Biochemist: The target is a Roadblock/LAMTOR2 domain-containing protein from a Bacillota bacterium, possibly just one domain of it, and the binder is a nanobody.

Target sequence: MDYKVMLDGTLKKVEGVLTVSFCGVDGLGIANSTYPVLPPNLEIGDAQVATFIVHKRDSLKQIGVEGFVEDITIAGRYVVLIRMVSDDYFVSMICSQLVNIKKARYHLFLLAEQLKREIT

Starting nanobody: QVQLVESGGGLVQAGGSLRLSCAASGNLPKLYIMGWYRQTPGSQRELVATIALAKGGSAGNTNYVDSVKGRFTISGDNAKNTVYLQMSSLKPEDTAVYYCNLELIKARGSGGDNYWGQGTQVTVSS

Co-folded model of the target and the binder:
């Protein structure tokens, strides 16, 4: 199985998805796929997303909420989707504000489930 | 259950080049990360470069520490279960023992298991 093929496939299925990443919570990117021309100043921020996950998960645990699975963040002109593959790995999307959020979320879930099966 | 064998270290003058190899054998997983770390006496092992690999597939992302970007290149040969570190424009501060690492990617649990090679000495003289 080729990581890049899986991520490219996911990127192509939803109009408005700009990046798809597979990354460890340690901030080391495993693979990514990007739309050919990204908006100015937009960067693939795998390390920053990893930091966000660790901090959010830790904060929720302190108030008794465990089992972090996904996040949907709407920020300015973007929607950022995160889905855990395992305690140690995640997939993410950066999407334009015009994205069909339900469709993007669904395809990110399918990608996460496929990767979960591959990393055993 | 995974074994790593490094080769290619040695003595080289500043500005020179070396190519390190690491061959993996044993029960390899479907998805894993291989890479190179280096260590000088009295310090912790430092990341140099990593490459994500899929058994029977293409290589994924590479990652480099800033100090080697543009000078070192990591690549993989999935058919041989081997990764290479091409080191160019070597500097005396690159002198270290270089260790090959393989990290298993797991669906559950914290972190992946790591396997380490024996290390190979790289010495860069001025």
């Amino acid at each position: 199985m080729d990581y890049k093929v899986m991520l490219d496939g996911t990127l192509k299925k939803v109009e408005g998805v700009l990046t798809v990443s597979f990354c460890g919570v340690d901030g080391l990117g495993i693979a990514n796929s990007t739309y050919p021309v990204l908006p100015p100043n937009l960067e693939i921020g795998d390390a920053q997303v990893a930091t966000f996950i660790v901090h959010k998960r830790d904060s929720l645990k302190q108030i008794g909420v465990e089992g972090f699975v996904e996040d949907i963040t709407i920020a300015g002109r973007y929607v950022v989707l995160i889905r855990m593959v395992s305690d140690d790995y995640f997939v993410s999307m950066i999407c334009s504000q015009l994205v069909n959020i339900k469709k993007a979320r669904y395809h990110l879930f399918l990608l996460a489930e496929q990767l979960k099966r591959e990393i055993t | 259950q995974v074994q790593l064998v490094e080769s290619g270290g040695g003595l080289v003058q500043a500005g020179g080049s070396l190519r390190l190899s690491c061959a993996a054998s044993g029960n390899l997983p479907k998805l894993y990360i291989m890479g190179w770390y280096r260590q000088t006496p009295g310090s912790q092992r430092e990341l140099v470069a990593t490459i994500a690999l899929a058994k029977g597939g293409s290589a994924g992302n590479t990652n480099y520490v800033d100090s080697v970007k543009g000078r070192f290149t990591i690549s993989g040969d999935n058919a041989k279960n081997t990764v290479y570190l091409q080191m160019s424009s070597l500097k005396p501060e690159d002198t270290a023992v270089y260790y090959c690492n393989l990290e298993l990617i797991k669906a559950r649990g914290s972190g992946g298991d790591n396997y380490w090679g024996q290390g190979t000495q790289v010495t860069v003289s001025s």

Where is the site?

Structural biologist: It spans the target's N-terminus, the stretch from Phe22 to Asn32, the turn around Asp88 and the C-terminal end. Numbering is sequential along each chain, with no antibody scheme. Every structure and outcome here is a prediction, presumably a fair guess, but never a measurement.

Biochemist: The first trial changes the binder's alanine 54 to aspartate, in CDR2. What does the alanine touch?

Structural biologist: The starting design has no reliable placement on the target, so we cannot say. The variant is a poorer predicted binder. Its placement is also uncertain, leaving no contacts to explain why.

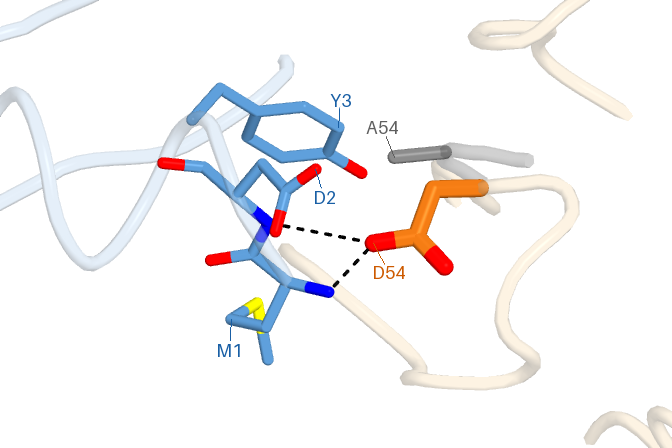
Alanine 54 to aspartate near target Met1, Asp2 and Tyr3, with the old side chain gray, the new one orange and target residues blue. Each close-up shows one of several predicted models, with close polar atoms joined by dashes; the text counts only contacts that most of the models share.

Biochemist: What about serine 58 to lysine in CDR2, with glycine 109 to aspartate in CDR3?

Structural biologist: Neither original residue has a known partner. The pair scores below the start, and still does not dock convincingly, so neither new charge can be singled out.

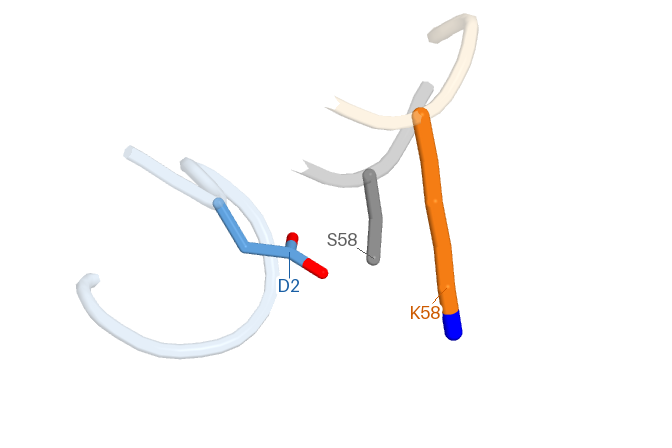
Serine 58 to lysine, with target Asp2.

Biochemist: And leucine 31 to valine, in CDR1?

Structural biologist: The leucine's contacts are likewise undefined. The predicted effect is negative. Valine is shorter and branches nearer the backbone, but without a trustworthy pose I cannot tie that to the result.

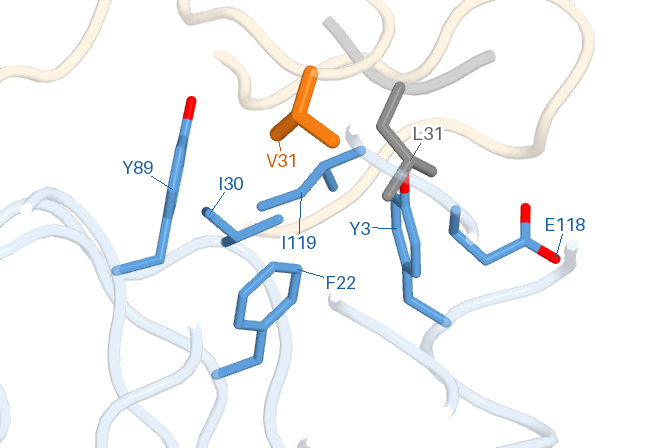
Leucine 31 to valine, with target Tyr3, Phe22 and Ile30.

Biochemist: Next come arginine 108 to glutamate and glycine 109 to proline, both in CDR3.

Structural biologist: Again there are no established contacts beforehand. This design is predicted to bind more tightly than the start and becomes the current lead, now with a defined pose. Glu108 has no lasting partner, and Pro109 only grazes target Asp88. Proline may stiffen the loop, or the charge reversal may help; the trial cannot separate them.

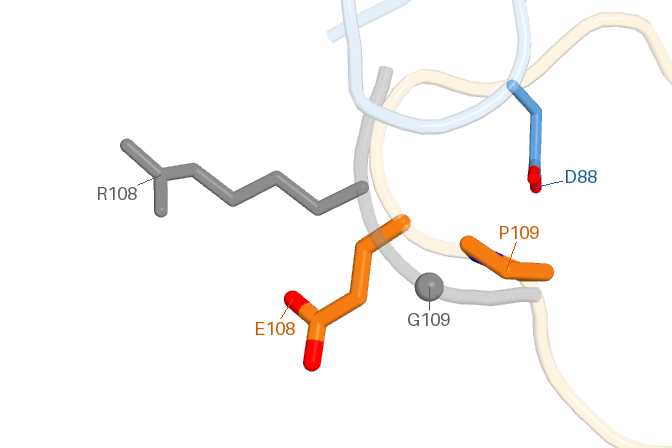
Arginine 108 to glutamate and glycine 109 to proline, with target Asp88.

Biochemist: Suppose the proline moves: alanine 107 to proline, and proline 109 to glycine.

Structural biologist: Ala107 rests against target Ile119 and shares a backbone hydrogen bond with it, while Pro109 brushes Asp88. The predicted effect is strongly negative, and the pose becomes unreliable. Proline has no amide hydrogen to donate, which could break that bond, and glycine may loosen the loop. Either could be responsible.

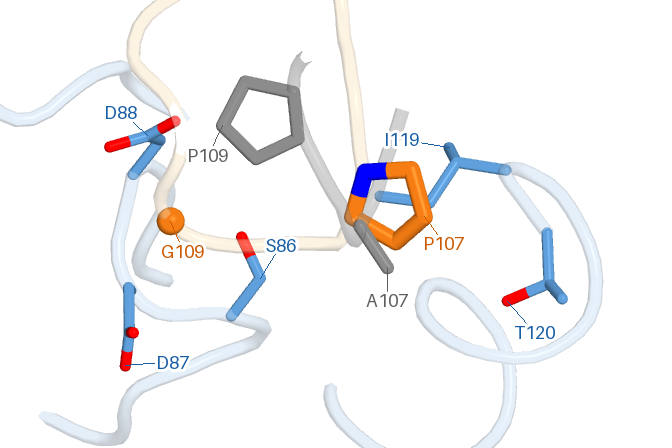
Alanine 107 to proline and proline 109 to glycine, with target Asp88, Ile119 and Thr120.

Biochemist: How about leucine 53 to tyrosine in CDR2, and isoleucine 105 to leucine in CDR3?

Structural biologist: Leu53's backbone hydrogen-bonds to target Tyr3, and Ile105 nestles against target Ile30, Tyr89 and Ile119. The variant scores far below the current lead and has no dependable placement. That hydrophobic patch may need isoleucine's particular branching, or tyrosine may be too bulky at 53.

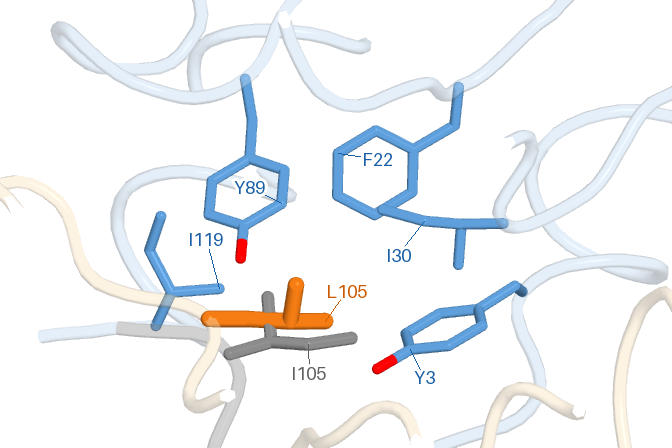
Isoleucine 105 to leucine, with target Ile30, Tyr89 and Ile119.

Biochemist: Then glycine 56 to leucine in CDR2, together with alanine 107 to asparagine?

Structural biologist: Gly56 makes no consistent contact, and Ala107 holds target Ile119 as before. This is a much poorer predicted binder, with no credible pose. A larger, polar residue may sit badly against Ile119, though losing glycine's flexibility could also distort CDR2.

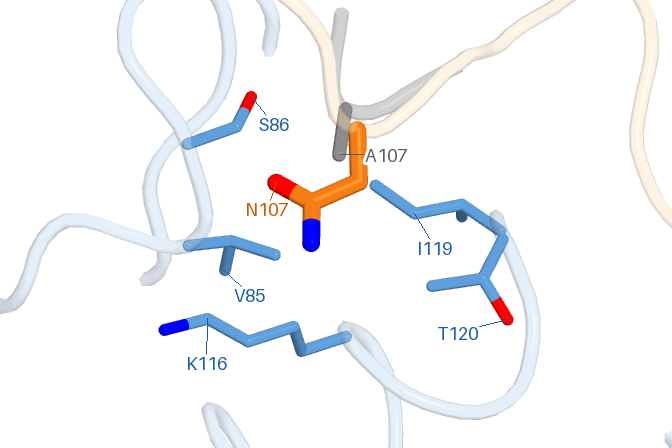
Alanine 107 to asparagine, with target Ser86, Ile119 and Thr120.

Biochemist: What happens with alanine 54 to lysine and, in CDR3, lysine 106 to leucine?

Structural biologist: Ala54 lies against target Tyr3, while Lys106 skims Ser86, Tyr89 and Ile119. The pair is predicted to bind far more weakly, and the docking turns uncertain. Since aspartate also fared poorly at 54, I suspect a small, uncharged residue suits that spot, but the swap at 106 may contribute.

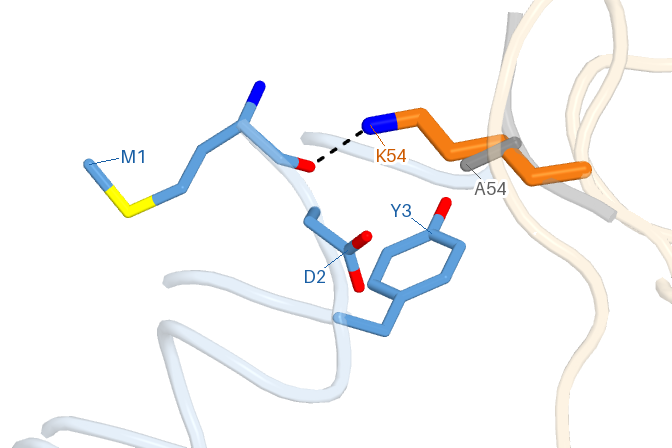
Alanine 54 to lysine, with target Met1, Asp2 and Tyr3.

Biochemist: Now take proline 29 to glycine in CDR1, and glutamate 103 to arginine in CDR3.

Structural biologist: Pro29 has no regular partner, and Glu103 just reaches target Tyr89. The predicted effect is positive, and both swaps enter the current lead. Arg103 forms a salt bridge with target Asp26 and a hydrogen bond to Tyr89, while binder Leu31 gains contact with Met1. Replacing a negative charge with a positive one near an aspartate is the likely benefit, although Gly29, still without a partner, could help by relaxing CDR1.

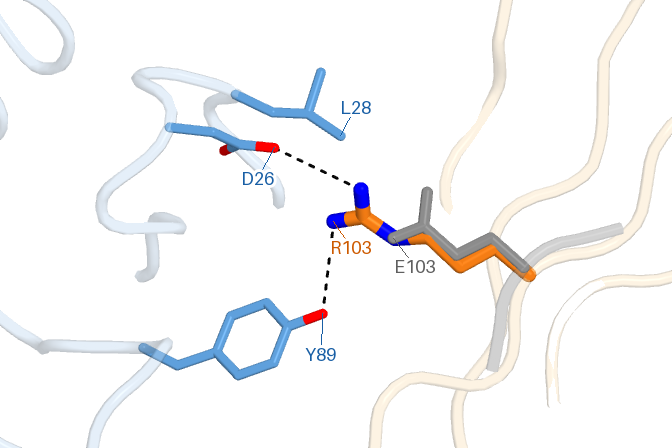
Glutamate 103 to arginine, with target Asp26, Leu28 and Tyr89.

Biochemist: And leucine 53 to methionine, with leucine 104 to asparagine in CDR3?

Structural biologist: Leu53 has its backbone bond to target Tyr3, and Leu104 lightly touches Tyr89. This variant scores below the current lead. Both contacts survive, and binder Asn63 gains a hydrogen bond to the backbone of target Gly29, but Arg103 loses its bond to Tyr89. Perhaps changing its neighbor unsettles the arginine, though the methionine cannot be excluded.

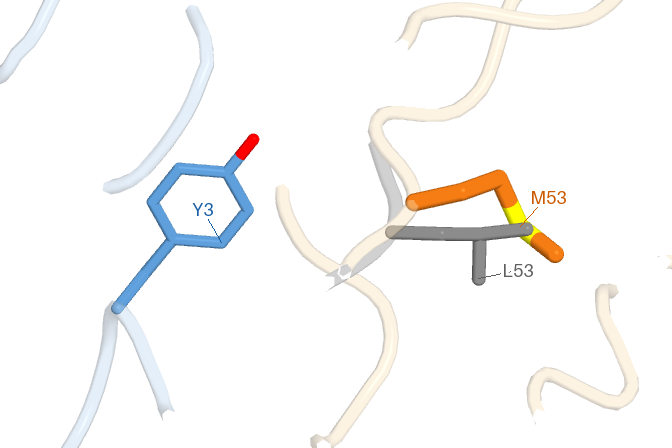
Leucine 53 to methionine, with target Tyr3.

Biochemist: What does proline 109 to leucine do alone?

Structural biologist: Proline only grazes target Asp88. With leucine, the design is predicted to bind more weakly. Leu109 presses more fully against Asp88, and binder Asn63 bonds to target Gly29's backbone, but binder Asn61 loses its bond there and Leu31 leaves Met1. Leucine offers a carboxylate little, and I infer that proline's rigidity matters more than extra contact.

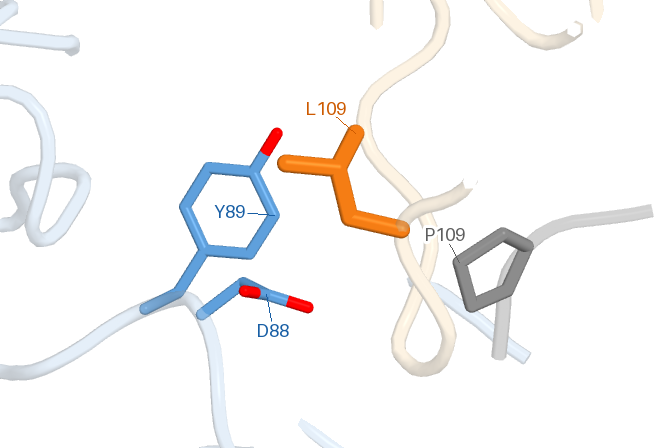
Proline 109 to leucine, with target Asp88 and Tyr89.

Biochemist: In CDR2, what about threonine 50 to valine and alanine 59 to lysine?

Structural biologist: Thr50 brushes target Leu28, and Ala59 brushes Tyr3. Predicted binding is essentially unchanged, so the current lead stays. Val50 and binder Leu47 settle against Leu28, Asn63 bonds to target Gly29's backbone, and Lys59 finds no stable partner. Meanwhile binder Ile33 loses its packing with Leu28, and Leu31 parts from Met1 and Ile119. The gains and losses plausibly cancel.

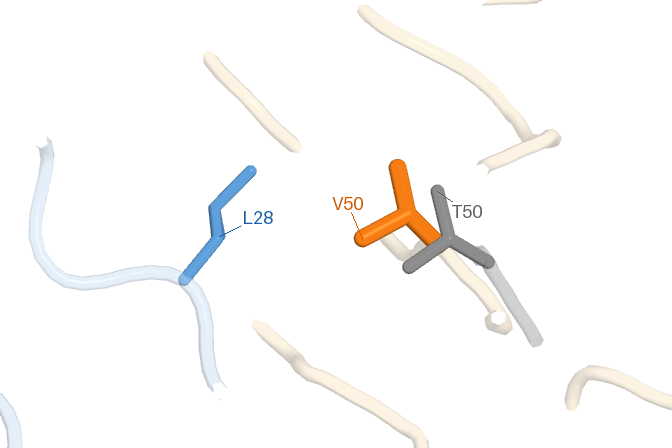
Threonine 50 to valine, with target Leu28.

Biochemist: Next is glycine 111 to lysine, in CDR3.

Structural biologist: The glycine has no persistent contact with the target. The variant is a better predicted binder and becomes the current lead. Lys111 has none either, but binder Leu31 trades Met1 and Ile119 for target Phe22 and Ile30, and Leu47 takes over from Ile33 against target Leu28. The effect seems indirect, perhaps through loop shape or overall charge; the contacts do not settle it.

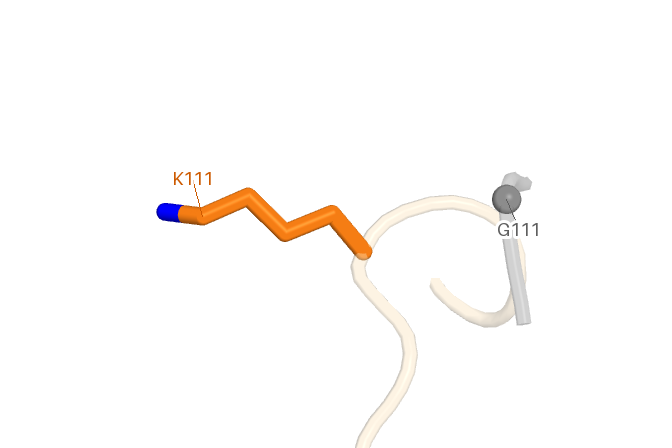
Glycine 111 to lysine, with no target residue near enough to draw.

Biochemist: And isoleucine 33 to valine, in CDR1?

Structural biologist: Ile33 makes only glancing contact with target Leu28 and Ile30. The design scores far below the current lead. Val33 sits closer against Leu28, but binder Leu47 loses that residue, Ala59 loses Ile30, and Ser58 loses its backbone pairing with Tyr3. New hydrogen bonds from Ser58 to target Asp2 and Asn61 to target Gly29 apparently do not compensate. Isoleucine's extra carbon may brace the surrounding binding surface.

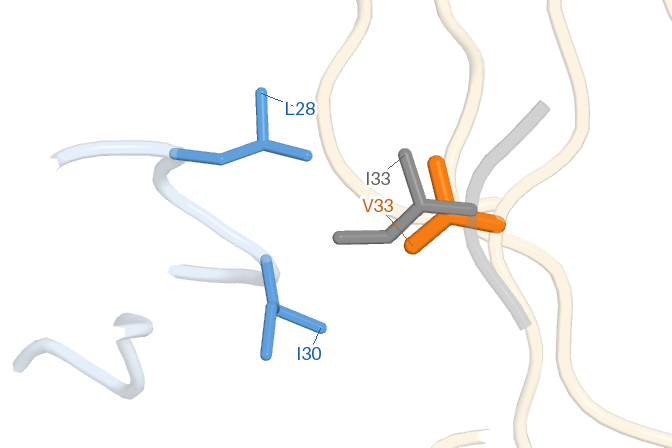
Isoleucine 33 to valine, with target Leu28 and Ile30.

Biochemist: What about leucine 31 to tyrosine, with alanine 59 to glutamate?

Structural biologist: Leu31 fits against target Tyr3, Phe22 and Ile30, and Ala59 also meets Ile30. The predicted effect is negative. Tyr31 contacts Tyr3 and Glu118, hydrogen-bonding to Glu118 and Met1's backbone, but gives up Phe22 and Ile30. Glu59 holds nothing steadily. Binder Ala54 leaves Tyr3, and Lys55 and Ser58 lose their backbone bonds to Met1 and Tyr3. Since valine also did poorly at 31, leucine may fit best, though the glutamate could share the blame.

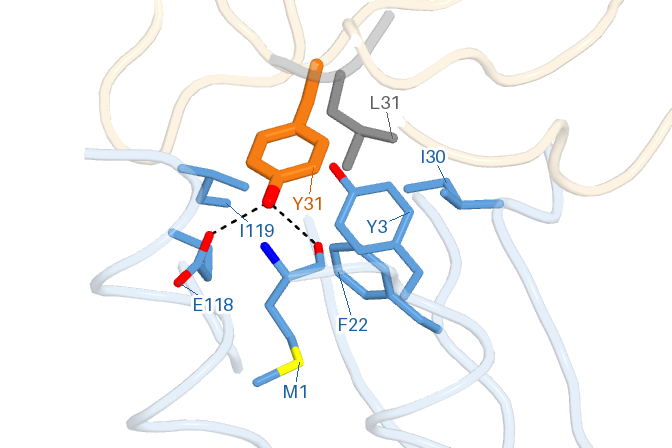
Leucine 31 to tyrosine, with target Met1, Tyr3, Phe22, Ile30 and Glu118.

Biochemist: Which design is best overall?

Structural biologist: The one carrying proline 29 to glycine, glutamate 103 to arginine, arginine 108 to glutamate, glycine 109 to proline and glycine 111 to lysine. It is predicted to bind far more tightly than the start, with a confidently modelled interface.

Final nanobody: QVQLVESGGGLVQAGGSLRLSCAASGNLGKLYIMGWYRQTPGSQRELVATIALAKGGSAGNTNYVDSVKGRFTISGDNAKNTVYLQMSSLKPEDTAVYYCNLRLIKAEPSKGDNYWGQGTQVTVSS

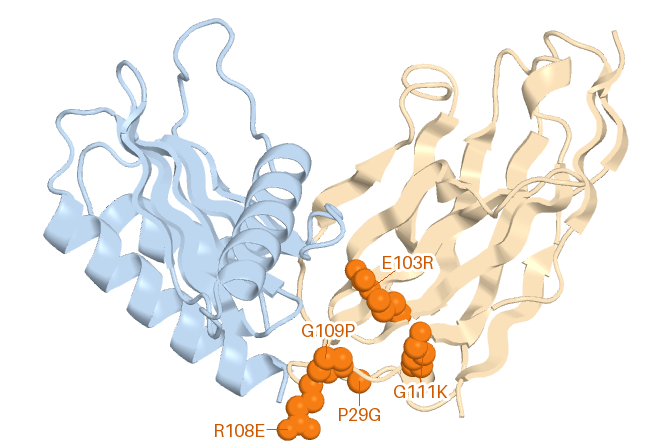
The final complex, with the target pale blue, the binder pale orange and side chains that differ from the start as orange spheres.

Biochemist: So what does this target want from a binder?

Structural biologist: The predictions favor a hydrophobic center with polar anchors around it. Binder Leu31, Ala52, Ala59 and Ile105 surround target Ile30, Leu47 covers Leu28, and small alanines at 54 and 107 meet Tyr3 and Ile119. Backbone hydrogen bonds join binder Lys55, Ser58 and Ala107 to target Met1, Tyr3 and Ile119, while framework Asn61 and Asn63 hydrogen-bond along the target's Gly29 to Asn32 stretch. Positive side chains, Lys30 and Arg103, pair with target Glu118 and Asp26. Pro109 and Lys111 appear to help indirectly.

The predictions disfavor shortening Ile33, replacing Pro109 and resizing Leu31. Charge at 54, larger residues at 107 and changes at 53 or 105 also look risky, though that evidence comes mostly from paired swaps. A closer contact at one position is a poor bargain when it costs contacts elsewhere.